Side-chain replacements at the interface of a nanobody and a Shewanella GIY-YIG nuclease family protein

The starting design is a 119-residue nanobody that lies across a strand and neighbouring helices of its target, a GIY-YIG nuclease family protein from Shewanella. All structures and binding effects described here are computed rather than measured.

Target sequence: MITLKVLNFMSQNNANTAWYLYIIRCANSHLYTGITTDIARRLAEHQASGPKAAKYLKGKGPLTLVYQEQLTDRSEAAKREIVIKKYSRSQKLSLIEQYKLSRHSTSTNALVE

Starting nanobody: QVQLQESGGGLVQSGGSLRLSCAASRNIFIFYILGWYRQAPGNQRELVASISSTGSTKYVDSVKGRFTISRDIAENTVYLQMNSLNPEDTAVYYCKGRSGIGGPPSDYWGKGTQVTVSS

Computed backbone of the complex, before any changes:
């Protein structure tokens, strides 16, 4: 019989296929939305401007990651990407601000001793 | 901190209509799923309706054709239009949003609003 701890562990480790939506800000302040399983790898691919970089981003560095969120799976990430790509710049900036606040709150909690 | 706040509950006669609102304190589109749940005394909280970020909706069978979930992104609000109410719809109604902005996907709940349907 698999225990609840083992089931939770297996469920969390199946998140090797965890999916993220991210927003990158280009040097010209344009915003690019994408999805990936590994944000650090994907950002490095974009910054390298090689064959793996998105065509839109080639030559537009330096690139800055300004937003991320985790989705339940690839299907939800793909649906989310479609929606966010249609958002106005103002709406995307609002998401970015909420992300900054969530990171600031987490950092504050981590510094409390 | 994003907070969800329900409004529009109250007492209504059987056969009547009521519109619930759920306002987000900041940006409602950090939620990729929004929904309404309800809980009658002695029962478990149950899904009533949900709407995805693409606008796709789901309803529990007992409310199909009577209730409509919708959202207004500009107003940071999600709605539940409830028509043809009957006493079995009496419950506390809760708004829920799901977001992965702060880490793994998490649920954010409102405080609830009472709906009472009299015969």
């Amino acid at each position: 019989m698999i225990t609840l701890k083992v089931l939770n562990f297996m469920s969390q480790n199946n998140a090797n296929t965890a999916w993220y939506l991210y927003i990158i800000r280009c040097a010209n302040s344009h915003l690019y939305t994408g999805i990936t399983t590994d944000i650090a790898r994907r950002l490095a691919e974009h910054q390298a401007s090689g064959p793996k970089a998105a065509k839109y981003l080639k030559g537009k560095g330096p690139l800055t990651l300004v937003y991320q969120e985790q989705l339940t799976d690839r299907s939800e990430a793909a649906k989310r990407e479609i929606v966010i790509k249609k958002y106005s710049r103002s709406q995307k900036l609002s998401l970015i601000e909420q992300y900054k606040l969530s990171r600031h709150s987490t950092s504050t909690n981590a510094l409390v001793e | 901190q994003v907070q969800l706040q329900e409004s529009g509950g109250g007492l209504v006669q059987s056969g009547g209509s009521l519109r619930l609102s759920c306002a987000a304190s900041r940006n409602i589109f950090i939620f990729y799923i929004l929904g309404w749940y309800r809980q009658a005394p002695g029962n478990q909280r149950e899904l009533v309706a949900s709407i995805s970020s693409t606008g796709s909706t789901k309803y529990v069978d007992s409310v199909k054709g009577r209730f409509t979930i919708s959202r207004d992104i500009a107003e940071n609000t999600v709605y539940l239009q409830m028509n043809s109410l009957n006493p079995e719809d009496t419950a506390v109604y809760y708004c829920k949003g799901r977001s992965g902005i702060g880490g793994p996907p998490s649920d954010y709940w409102g405080k609830g609003t009472q709906v009472t349907v009299s015969s």

Residues are numbered sequentially along each chain, not by an antibody scheme. In CDR1, Arg26, Asn27 and Ile30 meet the target helix bearing Ser94, Leu95 and Gln98. Phe29 rests against the target's Tyr87, Gln91 and Leu95, while Tyr32 reaches its Leu71, Thr72 and Arg80. In CDR2, Ser53 and Thr54 cover the target's Val83. CDR3 meets the target strand from Tyr67 to Leu71 through Gly100, Ile101 and Pro105. Each candidate carries one or more replacements in the nanobody and is compared with the parent, the best design up to that point.

1. With Ile101→Leu in place, the nanobody is predicted to bind about as well as the parent. This CDR3 side chain keeps its contacts with the target's Tyr67, Gln98 and Tyr99 and adds Ser102, while the nanobody's Ile30 loses the target's Leu95. The largely aromatic site seems to accept either isomer, and the parent stands.

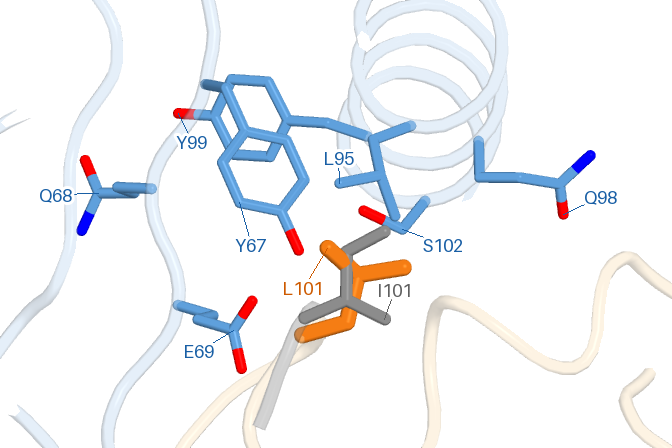
Ile101→Leu near target Tyr67, Gln98 and Tyr99, with the old side chain in gray, the new one in orange and target residues in blue. Throughout, dashed lines are the polar contacts of just the one model drawn; a bond that most other predictions lack is treated as absent in the text.

2. The Phe29→Leu variant is expected to bind more strongly than the parent. Leucine retains the backbone hydrogen bond to the target's Arg80 and the contacts with Tyr87, Gln91 and Leu95. Elsewhere in CDR1, Arg26 gains a hydrogen bond to the backbone of target Gln98, and Ile30 loses target Leu95. A smaller, more pliable hydrophobe may let the loop settle better. This candidate becomes the parent.

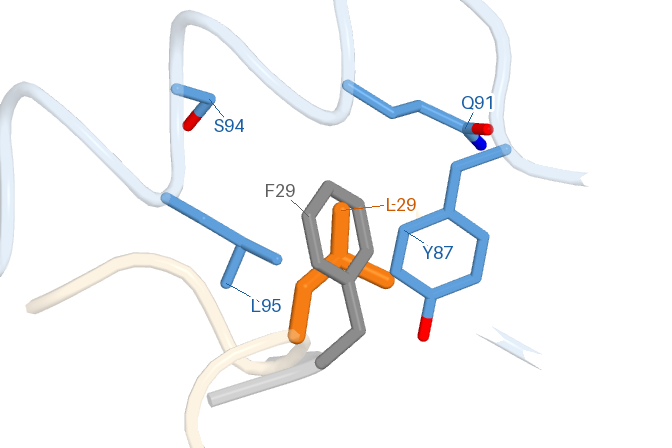
Phe29→Leu among target Tyr87, Gln91 and Leu95.

3. The nanobody with Asn27→Glu matches the parent in predicted binding. Asparagine hydrogen-bonds to the target's Ser94 and touches Gln98, whereas glutamate lies against both without the bond. That bond therefore appears dispensable, but nothing is gained and Asn27 stays.

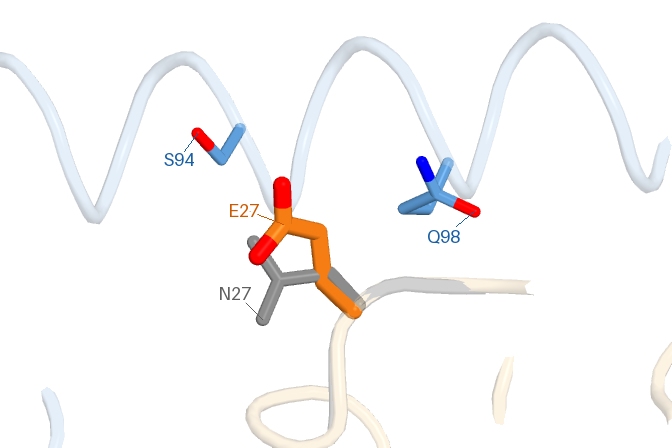
Asn27→Glu beside target Ser94 and Gln98.

4. For Ile101→Leu, now in the Leu29 background, computed binding is essentially unchanged. Leucine again adds the target's Ser102 to the existing contacts with Tyr67, Gln98 and Tyr99. Touching more of the target does not in itself make a better design, and Ile101 is retained.

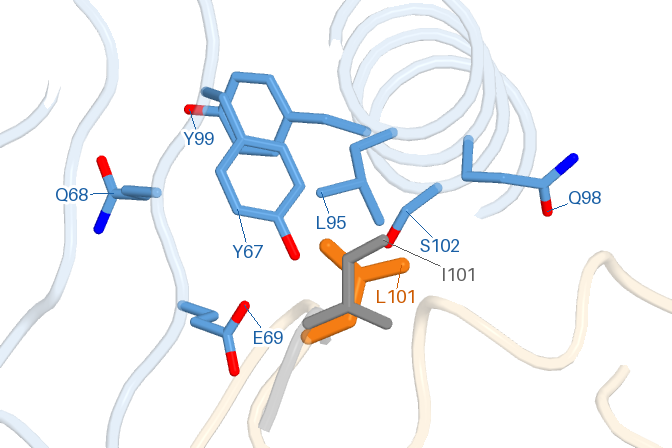
Ile101→Leu with target Tyr67, Gln98, Tyr99 and Ser102.

5. The predicted effect of Gly100→Asp/Ile101→Arg/Gly102→Thr on binding is strongly negative. In the parent, Gly100 pairs its backbone with that of target Gln70, Ile101 occupies the site by target Tyr67 and Tyr99, and Gly102 grazes target Ser102. The variant cannot be placed reliably on the target. Adding charges and removing flexible glycines could both disrupt CDR3, but their effects cannot be separated, and the candidate is discarded.

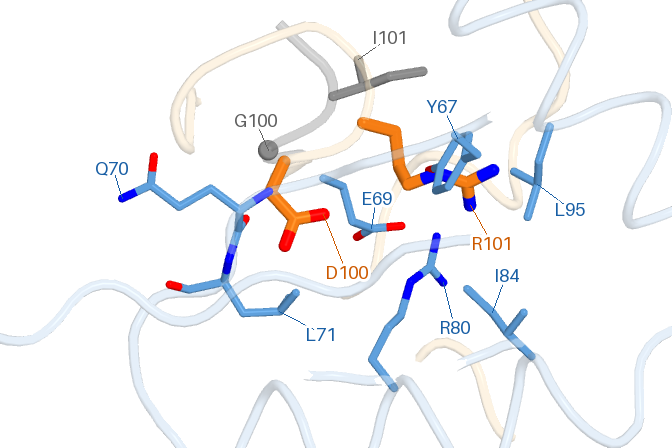
Gly100→Asp and Ile101→Arg, laid onto the parent's pose, near target Tyr67, Glu69, Gln70 and Arg80.

6. Owing to Pro105→Ile, the modelled interaction is reinforced. Proline contacts the target's Gln70 and Leu71, and isoleucine extends this to Thr72. The nanobody's Gly102 also gains a backbone-to-backbone hydrogen bond with target Gln68. Removing the proline ring plausibly frees CDR3 to align with the strand, while the branched side chain covers more of it. This candidate is the new parent.

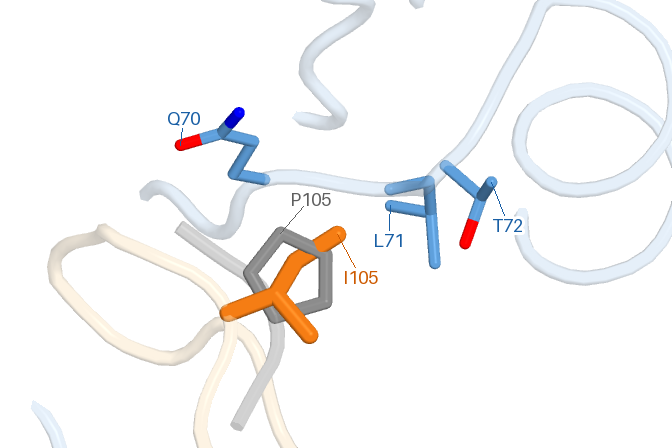
Pro105→Ile against target Gln70, Leu71 and Thr72.

7. With Gly102→Leu in place, the nanobody is predicted to bind less well than the parent. The backbone hydrogen bond to target Gln68 gives way to a side-chain contact with target Ser102, and the nanobody's Leu29 picks up target Leu95. These contacts apparently fail to compensate for the lost strand pairing, which may need a backbone shape that glycine adopts easily. Gly102 stays.

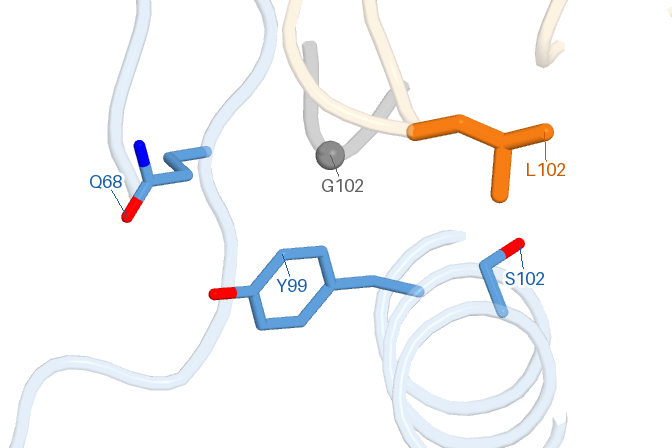
Gly102→Leu near target Gln68, Tyr99 and Ser102.

8. The Ile105→His variant is expected to bind far less strongly than the parent. Where isoleucine sits firmly against the target's Gln70, Leu71 and Thr72, histidine only brushes them. A flat, polar ring seems a poor fit for a patch that accommodates both proline and isoleucine, and the replacement is dropped.

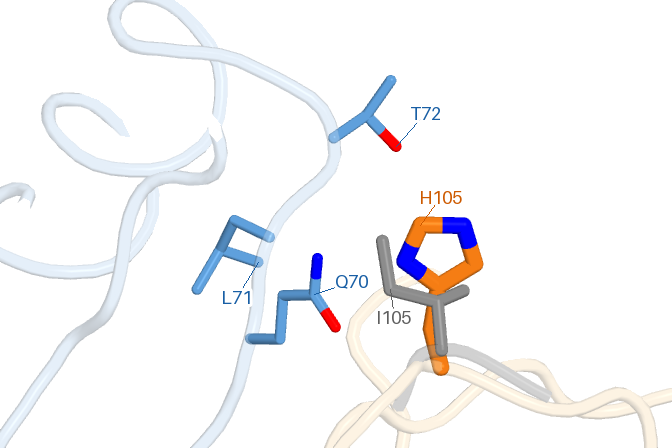
Ile105→His beside target Gln70, Leu71 and Thr72.

9. The nanobody with Leu29→Val underperforms the parent in predicted binding. The backbone bond to target Arg80 survives, but the side chain exchanges the target's Tyr87 and Gln91 for Leu95. In CDR2, Thr54 gains target Lys79. Valine is probably too short to span this site, and Leu29 is kept.

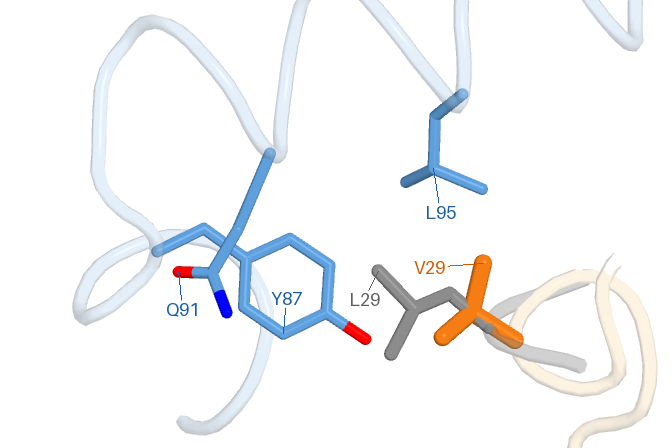
Leu29→Val with target Tyr87, Gln91 and Leu95.

10. For Leu29→Met, computed binding is about level with the parent. Methionine preserves the backbone bond to target Arg80, reaches Tyr87 and Gln91, and adds Leu95. A flexible hydrophobic chain of sufficient length appears to serve as well as leucine, so the parent is unchanged.

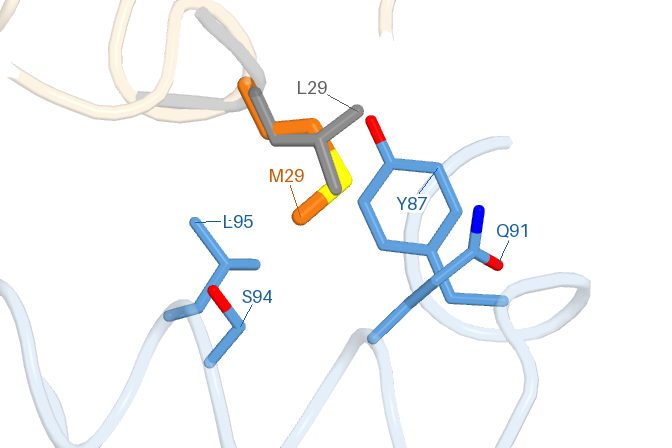
Leu29→Met among target Tyr87, Gln91 and Leu95.

11. The predicted effect of Thr54→Glu on binding is neutral. Threonine rests against the target's Val83, while glutamate only skims Val83 and Lys79 and forms no salt bridge with the lysine. This CDR2 position seems to contribute little, and Thr54 remains.

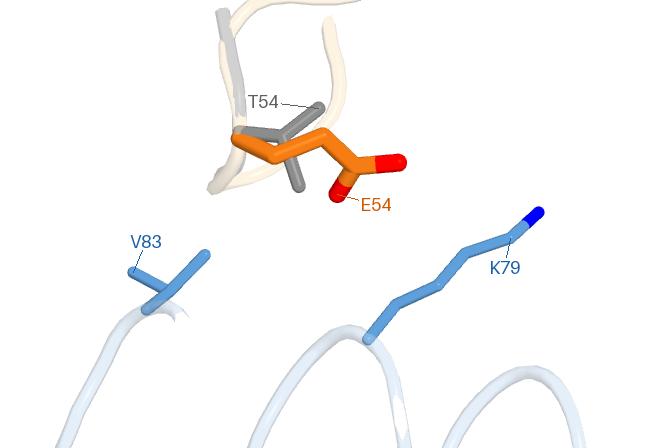
Thr54→Glu near target Lys79 and Val83.

12. Under Arg26→Leu, the modelled interaction is largely undisturbed. Leucine still lies against target Gln98 but cannot make arginine's hydrogen bonds to it. The nanobody's Asn27 also loses that residue, while its Tyr108 gains a contact with target Val112. The arginine's bonds seem replaceable, perhaps because exposed polar groups are satisfied just as well by water. The parent stands.

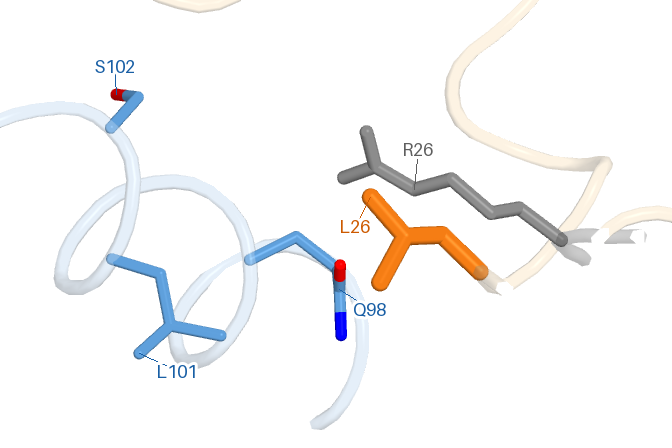
Arg26→Leu beside target Gln98, Leu101 and Ser102.

13. With Leu29→Phe restoring the original residue, the nanobody is predicted to bind less well than the parent. The backbone still bonds to target Arg80 and the ring meets Tyr87, but it takes up Leu95 in place of Gln91. The nanobody's Asn27 loses target Gln98, and its Thr54 gains target Lys79. As in candidate 2, leucine is preferred, suggesting that the rigid ring is awkward here. Leu29 stays.

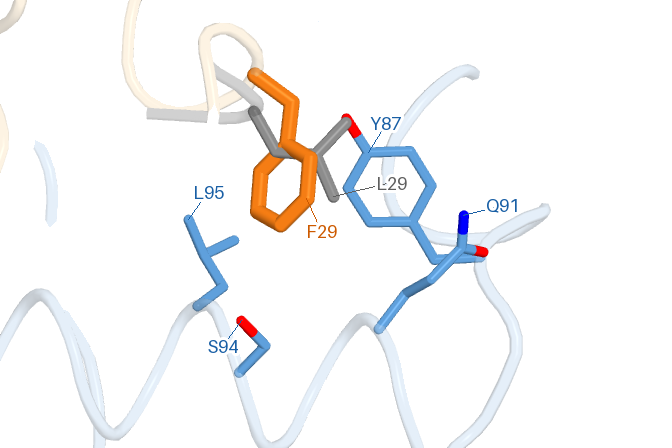
Leu29→Phe with target Tyr87, Gln91 and Leu95.

14. The Phe31→Asn variant is expected to bind much more weakly than the parent. This CDR1 phenylalanine makes only marginal contact with target Arg80, yet without it no dependable binding arrangement emerges. Direct contacts do not explain the loss, though the ring may support the shape of the binding loops. Phe31 is retained.

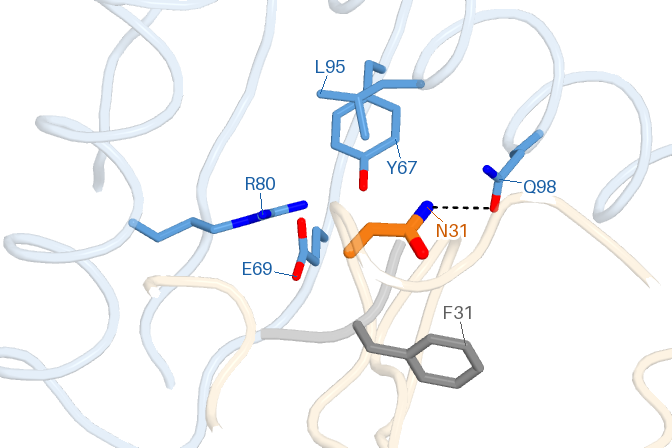
Phe31→Asn near target Tyr67, Glu69 and Arg80.

15. The nanobody with Arg26→Ile/Phe31→Pro/Ile101→Val falls far short of the parent in predicted binding. The whole nanobody shifts: Ile26 meets target Ser102 instead of Gln98, Pro31 finds no stable partner, and Val101 leaves the aromatic site for target Glu69. Asn27 loses its bond to target Ser94, and Leu29 loses target Arg80 and Tyr87, although Ile105 gains a backbone bond to target Gln70. Candidate 14 makes the removal of Phe31 a suspect, but no replacement is isolated here, and none is kept.

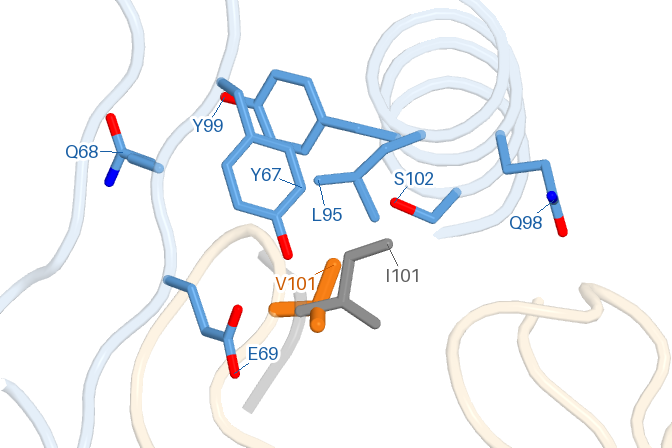
Ile101→Val near target Tyr67, Glu69, Gln98 and Tyr99.

16. For Gly100→Gln, computed binding is greatly weakened. Glycine pairs its backbone with target Gln70, whereas the glutamine variant has no well-defined position on the target. So close an approach to the strand probably leaves no room for a side chain, which would also fit the outcome of candidate 5. Gly100 stays.

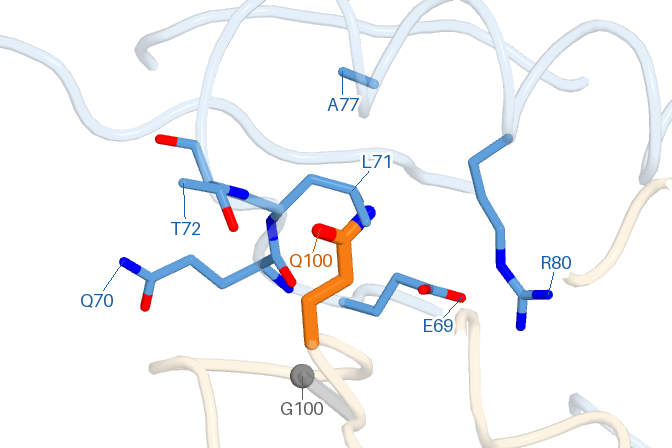
Gly100→Gln, laid onto the parent's pose, near target Glu69, Gln70, Leu71 and Arg80.

17. The predicted effect of Leu29→Ile/Ser53→Lys/Gly102→Glu on binding is strongly negative. The parent uses these positions to engage the target's Arg80, Tyr87 and Gln91, its Val83, and its Gln68 backbone, respectively, but the variant's placement is too uncertain to assign contacts. Lys53 would bring positive charge near target Lys79 and Arg80, and Glu102 removes a glycine whose loss was unfavourable in candidate 7. Either could contribute, and the set is discarded.

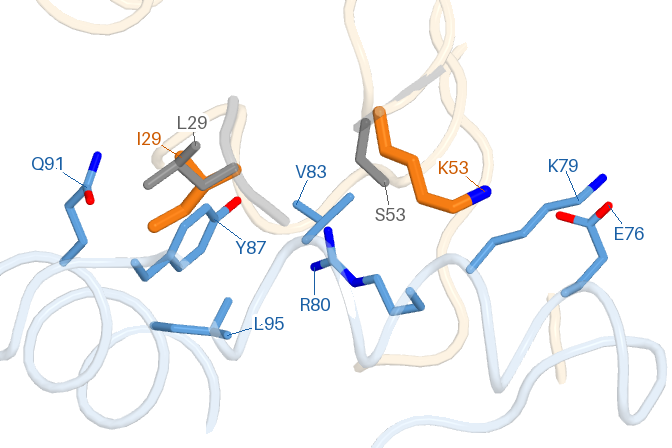
Leu29→Ile and Ser53→Lys with target Lys79, Arg80, Val83, Tyr87 and Gln91.

18. With Leu29→Ile alone, the modelled interaction is about as strong as the parent's. Isoleucine keeps the backbone bond to target Arg80 and the contacts with Tyr87 and Gln91, and adds Leu95, while the nanobody's Asn27 loses target Gln98. The parent stands, and the loss in candidate 17 probably arose from the other replacements.

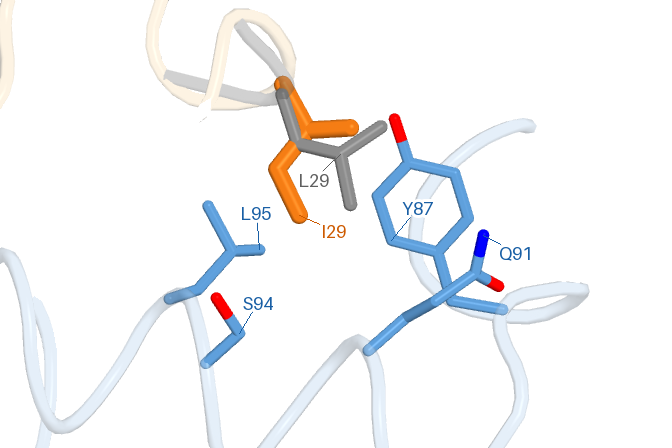
Leu29→Ile among target Tyr87, Gln91 and Leu95.

19. With Leu29→Ile/Ser53→Asp/Pro104→Arg in place, the nanobody is predicted to bind better than the parent. Asp53 keeps serine's contact with target Val83 and forms a salt bridge with Arg80. Ile29 behaves as in candidate 18, and Asn27 again loses target Gln98. Arg104, like the proline before it, only grazes target Gln70, but the adjacent Ile105 gains a backbone hydrogen bond to that residue. Since Ile29 alone is neutral, the gain plausibly comes from the salt bridge, a less constrained CDR3, or both. All three replacements are carried forward.

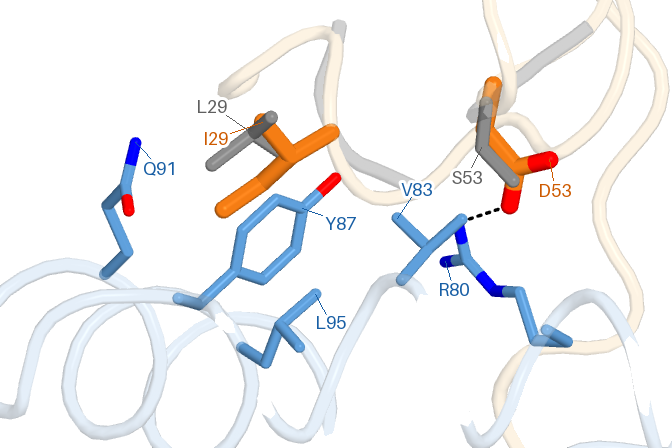
Leu29→Ile and Ser53→Asp with target Arg80, Val83, Tyr87, Gln91 and Leu95.

Candidate 19 is the best design overall. It differs from the start by Phe29→Ile/Ser53→Asp/Pro104→Arg/Pro105→Ile and is predicted to bind far better, with a confidently modelled interface.

Final nanobody: QVQLQESGGGLVQSGGSLRLSCAASRNIIIFYILGWYRQAPGNQRELVASISDTGSTKYVDSVKGRFTISRDIAENTVYLQMNSLNPEDTAVYYCKGRSGIGGRISDYWGKGTQVTVSS

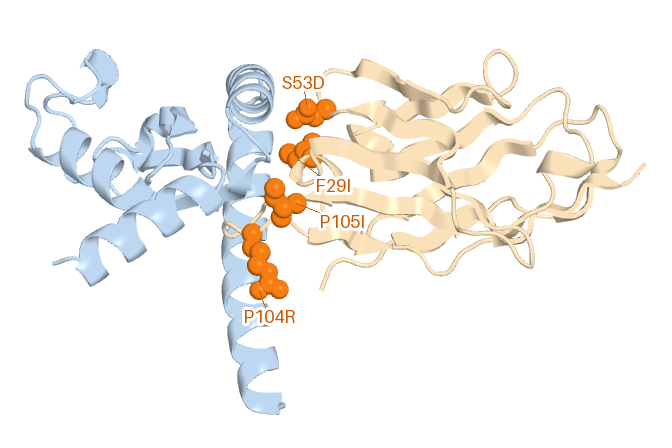
The whole final complex, with the target in pale blue, the nanobody in pale orange and the side chains that differ from the start as orange spheres.

Against this target, the predictions favour a CDR3 that lies close along the strand, with Gly100 and Gly102 pairing with the backbone of target Gln70 and Gln68. They favour isoleucine or leucine at nanobody position 101, against target Tyr67, Gln98 and Tyr99, and isoleucine at 105, over target Gln70, Leu71 and Thr72. Position 29 does best with leucine, isoleucine or methionine, which reach target Tyr87 and Gln91 while the backbone bonds to Arg80. Phe31 appears necessary despite its slight contact. Aspartate at 53 complements target Arg80, although its benefit is seen only together with Ile29 and Arg104. Positions 26, 27 and 54 tolerate the single replacements tried. The predictions disfavour giving up either glycine or Phe31, histidine at 105, valine or phenylalanine at 29 and, less certainly, positive charge at 53.